User: The target is a DNA-binding protein from Pseudomonadota, possibly just one domain of it.

Target sequence: MCQIFAGQDPENYSYVSRSIRLDGQVTSIRLEGLYWSVLDDVAQSQGFTTPEFISRLHREVMELRGAPQNFTSLLRSACLIYTDNRLATRLEDQRQLKAS

Starting minibinder: HHLSPAEAERLRLIAQPGGFLKVLLTALIRLAEERLRDLRRRRARAEAEGSEAGRREIRRLDREIAQVEGEKRGLEAWLAEVEEWAARKAQ

Backbone model:
Amino acid sequence: MCQIFAGQDPENYSYVSRSIRLDGQVTSIRLEGLYWSVLDDVAQSQGFTTPEFISRLHREVMELRGAPQNFTSLLRSACLIYTDNRLATRLEDQRQLKAS
Amino acid sequence: HHLSPAEAERLRLIAQPGGFLKVLLTALIRLAEERLRDLRRRRARAEAEGSEAGRREIRRLDREIAQVEGEKRGLEAWLAEVEEWAARKAQ
């Protein structure tokens, strides 16, 4: 369920696991590398490291819904929308910076 | 210590219950809106072309627009749930 770009070229098949402390437990989270890029961008824009951002998100989801499985659905849905839009937005931003 | 207006707003949002979810969902909704604007501009160009290739592109774009609109509505519903929950916690 966490695979979004399965069947792409080999460079996009890479899964990356990161160990993140969630609720006092070190948890290995396995996401495709593109998902980690999205989370890194969002975390950095808010002034947090990615582990800090994810840990706080997880705590909030637990408080809101009481179940961690909704957390994976959030990350996957976010990456679908963010991936399609992020590339187009960054290319347009790069063109505008070069034109200045 | 002085904070820019944007920094001060981030701190207020993050400090509230559900603040990290609100930040993420708000960012994703904004990105969905940007995607929809781009898709609609491309659809208008394909419509003005008036060719068979343009009509095929319109059908593809309409499917993408519908998908992004549906996902945006889901994000908005989740944000509303987070906001309602946060209001209860603030009591």
């Amino acid at each position: 369920m966490c695979q979004i770009f399965a069947g792409q070229d080999p460079e996009n098949y890479s899964y990356v696991s990161r160990s993140i402390r969630l609720d006092g437990q070190v948890t290995s989270i396995r996401l495709e590398g593109l998902y980690w890029s999205v989370l890194d961008d969002v975390a950095q824009s808010q002034g947090f490291t990615t582990p800090e951002f994810i840990s706080r998100l997880h705590r909030e989801v637990m408080e809101l819904r009481g179940a961690p499985q909704n957390f994976t659905s959030l990350l996957r849905s976010a990456c679908l929308i963010y991936t399609d839009n992020r590339l187009a937005t960054r290319l347009e931003d790069q063109r505008q910076l070069k034109a200045s | 210590h002085h904070l820019s207006p944007a920094e001060a707003e981030r701190l207020r949002l993050i400090a509230q219950p559900g603040g990290f979810l609100k930040v993420l969902l708000t960012a994703l909704i904004r990105l969905a809106e940007e995607r929809l604007r781009d898709l609609r501009r491309r659809r208008a160009r394909a419509e003005a072309e008036g060719s068979e290739a343009g009509r095929r592109e319109i059908r593809r774009l309409d499917r993408e627009i519908a998908q992004v609109e549906g996902e945006k509505r889901g994000l908005e519903a989740w944000l509303a749930e987070v906001e309602e929950w946060a209001a209860r916690k603030a009591q």

All structures and changes in binding here are computed, with no measurement to confirm them.

What does L21E do in the binder's second helix?

Model: Predicted binding is about unchanged, so the starting design remains the incumbent. Leu21 rests against the target's Leu57, Glu60 and Val61, with a backbone hydrogen bond to Glu60. Glu21 makes no lasting contact, but the binder sits differently, so the tie need not mean that this site tolerates charge.

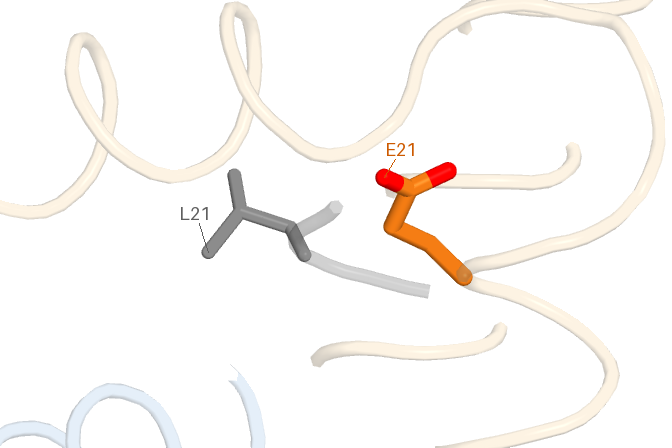
L21E, with the old binder overlaid on the new pose and no target residue near enough to draw; close-ups show old side chains in gray, new ones in orange and target residues in blue. Each close-up shows one of several predicted models, with close polar atoms joined by dashes; only those that persist from model to model count as bonds in the text.

User: What about L28F, further along that helix?

Model: The modelled interaction gets weaker. Leu28 lies against the target's Ala78 and Tyr82, whereas the mutant has no reliable placement. Phenylalanine is also hydrophobic, so its larger, rigid ring may be the difficulty.

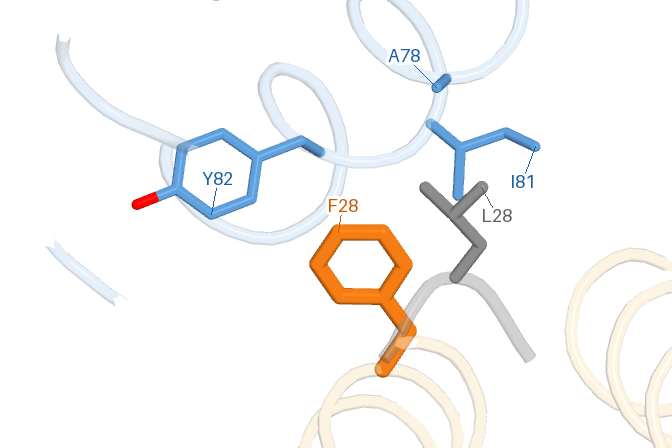
L28F beside the target's Ala78, Ile81 and Tyr82.

User: And F20L, near the start of the same helix?

Model: Predicted binding is reduced. Phe20 nestles among the target's Phe48, Phe53, Arg56, Leu57 and Glu60, and its backbone hydrogen-bonds to Glu60. With leucine, the complex becomes uncertain. A smaller, nonaromatic side chain probably fills this space less well.

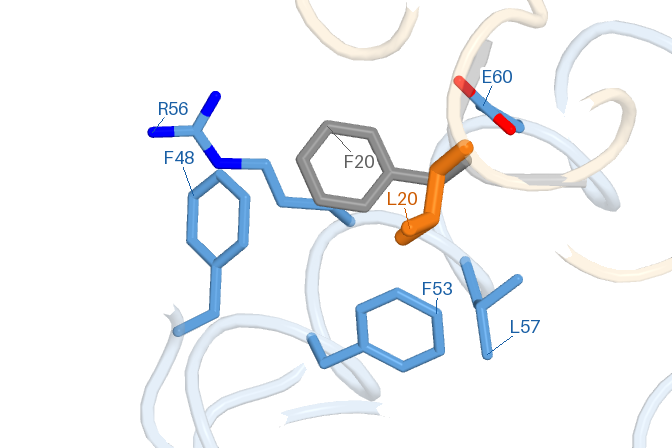
L20 from F20L overlaid on the earlier pose, among the target's Phe48, Phe53, Arg56, Leu57 and Glu60.

User: How does L25F fare in the second helix?

Model: It makes no real difference to predicted binding, and the incumbent stays. Leu25 only grazes the target's Leu74. Phe25 presses against it more fully, but that extra contact brings no evident benefit.

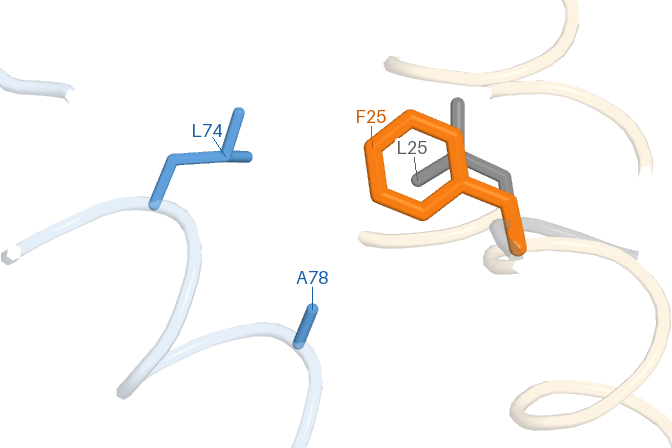
L25F with the target's Leu74 and Ala78.

User: What happens with L28Q?

Model: This swap weakens the modelled interaction. Leucine's contacts with the target's Ala78 and Tyr82 give way to an uncertain binding arrangement. Since both polar glutamine and bulky phenylalanine lose, the site seems to favor a medium-sized nonpolar side chain.

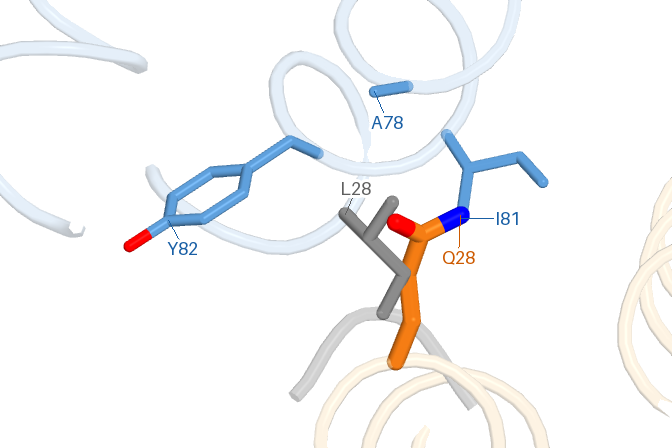
L28Q overlaid on the earlier pose, near the target's Ala78, Ile81 and Tyr82.

User: What does L24A do, one helical turn earlier?

Model: Predicted binding falls. Leu24 reaches a hydrophobic patch formed by the target's Val42, Phe53, Leu57 and Leu74, and the mutant cannot be placed dependably. Alanine's methyl group is probably too short to cover that patch.

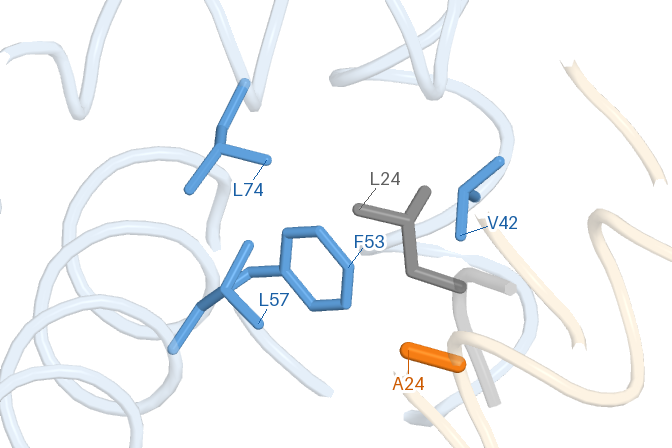
L24A with the target's Val42, Phe53, Leu57 and Leu74.

User: And G18R, in the loop before the second helix?

Model: The modelled interaction is weaker. Gly18 just brushes the target's Glu60. Arginine could in principle pair with that acid, yet no trustworthy complex emerges. The loop may need glycine's small size or backbone freedom.

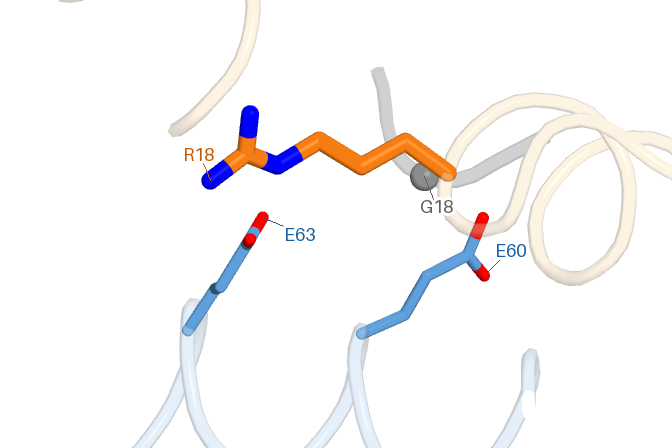
G18R overlaid on the earlier pose, near the target's Glu60 and Glu63.

User: How about Q16K in the same loop?

Model: Predicted binding drops. Gln16 has only glancing contact with the target's Glu60, and with lysine the binder's position is unresolved. The contacts do not explain the loss.

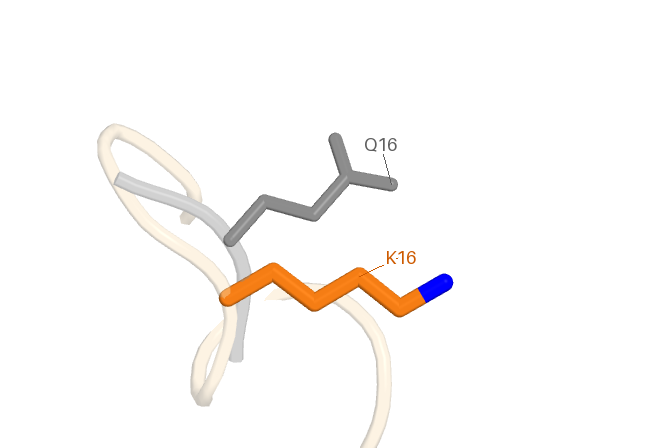
Q16K, with no target residue near enough to draw.

User: What comes of L31A in the second helix?

Model: The modelled interaction gets much stronger, and this mutant becomes the incumbent. Leu31 touches the target's Tyr82, while Ala31 touches both Tyr82 and Arg86 as the binder shifts. Removing bulk plausibly lets the helix settle more favorably against the target.

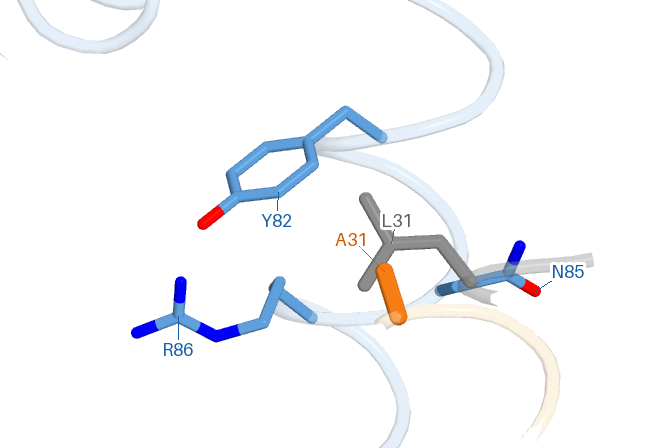
L31A with the target's Tyr82, Asn85 and Arg86.

User: With Ala31 in place, what does L24H do?

Model: Predicted binding is sharply reduced. In the shifted incumbent, Leu24 contacts the target's Leu57 and Ala78, but the histidine mutant finds no convincing fit. A polar ring likely suits this greasy surface poorly.

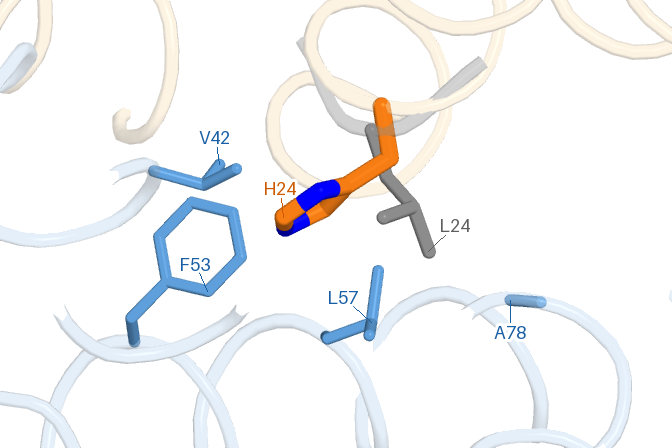
L24H overlaid on the earlier pose, with the target's Val42, Phe53, Leu57 and Ala78.

User: And W85H, in the binder's third helix?

Model: The modelled interaction holds about level, so the swap is not kept. Trp85 leans on the target's Glu63 and Leu64, and His85 retains only Leu64. A smaller ring apparently suffices here.

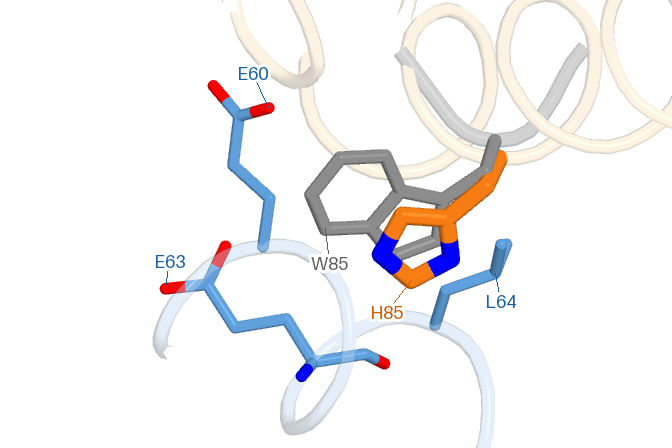
W85H near the target's Glu60, Glu63 and Leu64.

User: What about E71Q, also in the third helix?

Model: Predicted binding is improved, and the new incumbent carries Gln71 alongside Ala31. Both Glu71 and Gln71 sit against the target's Ile81 and hydrogen-bond to its Asn85. A neutral amide may be easier to bury beside isoleucine than a charged carboxylate. Elsewhere, the binder's Gly18 gains a backbone hydrogen bond to the target's Glu60.

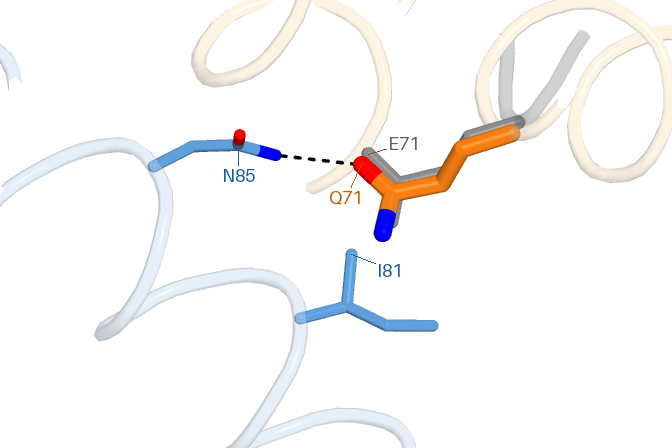
E71Q with the target's Ile81 and Asn85.

User: How does A32P fare in the second helix?

Model: It strengthens the modelled interaction and joins the incumbent. Ala32 scarcely reaches the target's Asn85, whereas Pro32 fits against both Ile81 and Asn85. Proline usually disrupts helices, but here its ring may add useful packing or adjust the helix's path.

Other contacts move too. The binder's Leu24 regains the target's Val42 and Phe53. The binder's Arg10 picks up the target's Gln46, while losing contact with Phe48, a hydrogen bond to the Gly47 backbone and a salt bridge to Glu52. The gain may therefore not be purely local.

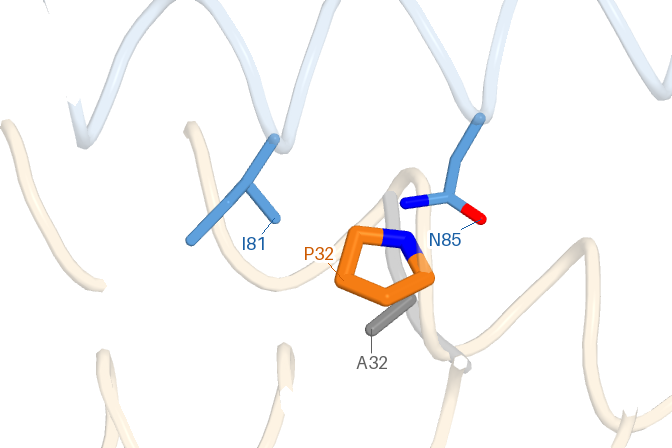
A32P with the target's Ile81 and Asn85.

User: What does F20Y do?

Model: Predicted binding is essentially unchanged, and Phe20 stays. Tyrosine keeps the same target neighbors and the backbone hydrogen bond to Glu60, while the binder's Val23 gains contact with the target's Phe53. Given the loss with leucine, the aromatic ring seems to be what matters.

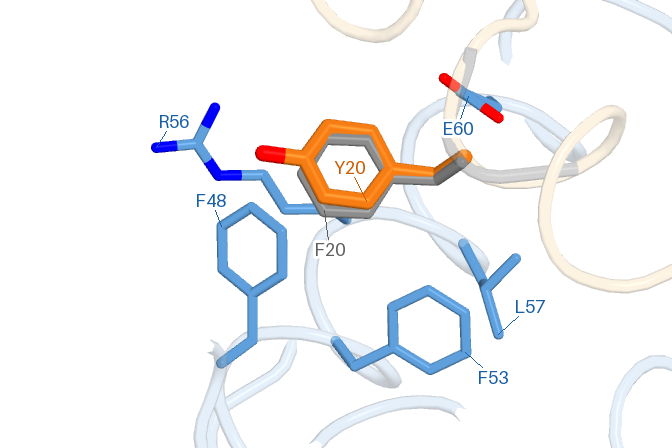
F20Y among the target's Phe48, Phe53, Arg56, Leu57 and Glu60.

User: And W85K?

Model: The modelled interaction gets far weaker. The incumbent's Trp85 lies against the target's Glu63 and Leu64 and hydrogen-bonds to the Glu63 backbone. With lysine, there is no reliable bound arrangement. Since histidine is tolerated in an earlier incumbent, a flat ring may suit this spot better than a flexible, charged chain.

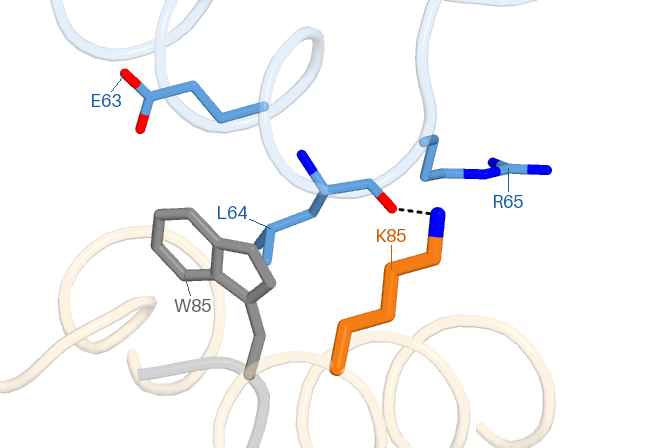
W85K near the target's Glu63, Leu64 and Arg65.

User: What happens with L21K?

Model: Predicted binding falls steeply. Leu21 contacts the target's Leu57, Glu60 and Val61, whereas the lysine mutant cannot be positioned with confidence. Charge probably fits badly against this largely nonpolar patch. Glutamate ties in the starting design, but only with a different pose and no steady contact of its own.

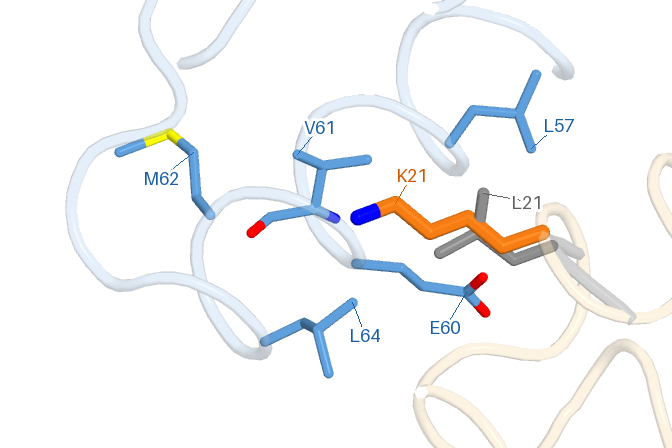
L21K overlaid on the earlier pose, near the target's Leu57, Glu60, Val61, Met62 and Leu64.

User: What does L24A do in the current incumbent?

Model: The modelled interaction is much weaker. Ala24 still touches the target's Phe53 and Leu57, but loses leucine's contact with Val42, and the binder's Phe20 stops packing against the target's Glu60. The binder's Ala27 now reaches Val42 and its Gly18 backbone hydrogen-bonds to Glu60, evidently without compensating. Once more, alanine seems to underfill the patch.

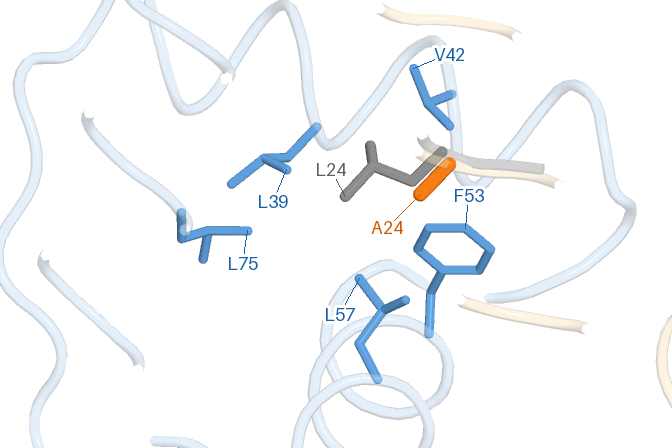
L24A with the target's Leu39, Val42, Phe53, Leu57 and Leu75.

User: Which design comes out best overall?

Model: The one carrying L31A, E71Q and A32P. Its predicted binding is far better than the starting design's, and its interface is modelled with confidence.

Final sequence: HHLSPAEAERLRLIAQPGGFLKVLLTALIRAPEERLRDLRRRRARAEAEGSEAGRREIRRLDREIAQVEGQKRGLEAWLAEVEEWAARKAQ

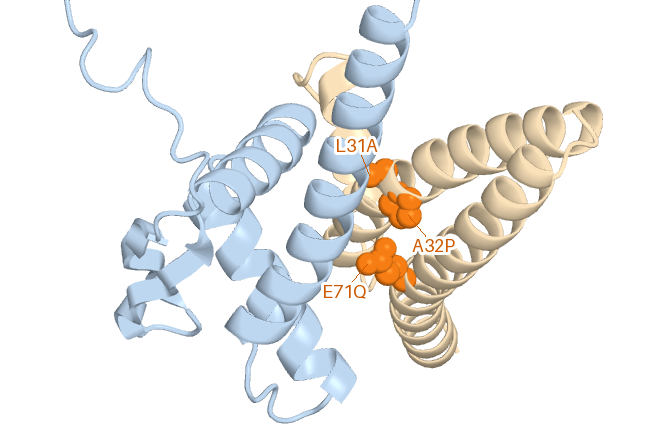
The whole final complex, with the target in pale blue, the binder in pale orange and side chains that differ from the start as orange spheres.

User: What does this target want from a binder?

Model: The predictions favor a hydrophobic core on the binder's second helix. That means an aromatic ring at position 20 beside the target's Phe48 and Phe53, and leucines at 21, 24 and 28 covering its Val42, Leu57, Val61, Ala78 and Tyr82. The backbone of binder residues 19 to 21 hydrogen-bonds to the target's Glu60.

Further along, they favor compact binder residues: Ala31 against the target's Tyr82 and Arg86, and Pro32 against its Ile81 and Asn85. On the third helix, neutral Gln71 suits that same Ile81 and Asn85, and a ring at 85 suits the target's Leu64. The binder's Arg42 and Glu81 form salt bridges with the target's Glu92 and Arg65 respectively, though no swap tests them.

In the binder, the predictions argue against shrinking 20 or 24, a polar side chain at 24 or 28, a bulky ring at 28, and lysine at 21 or 85. Adding positive charge at loop positions 16 or 18 is also disfavored, despite the target's nearby Glu60.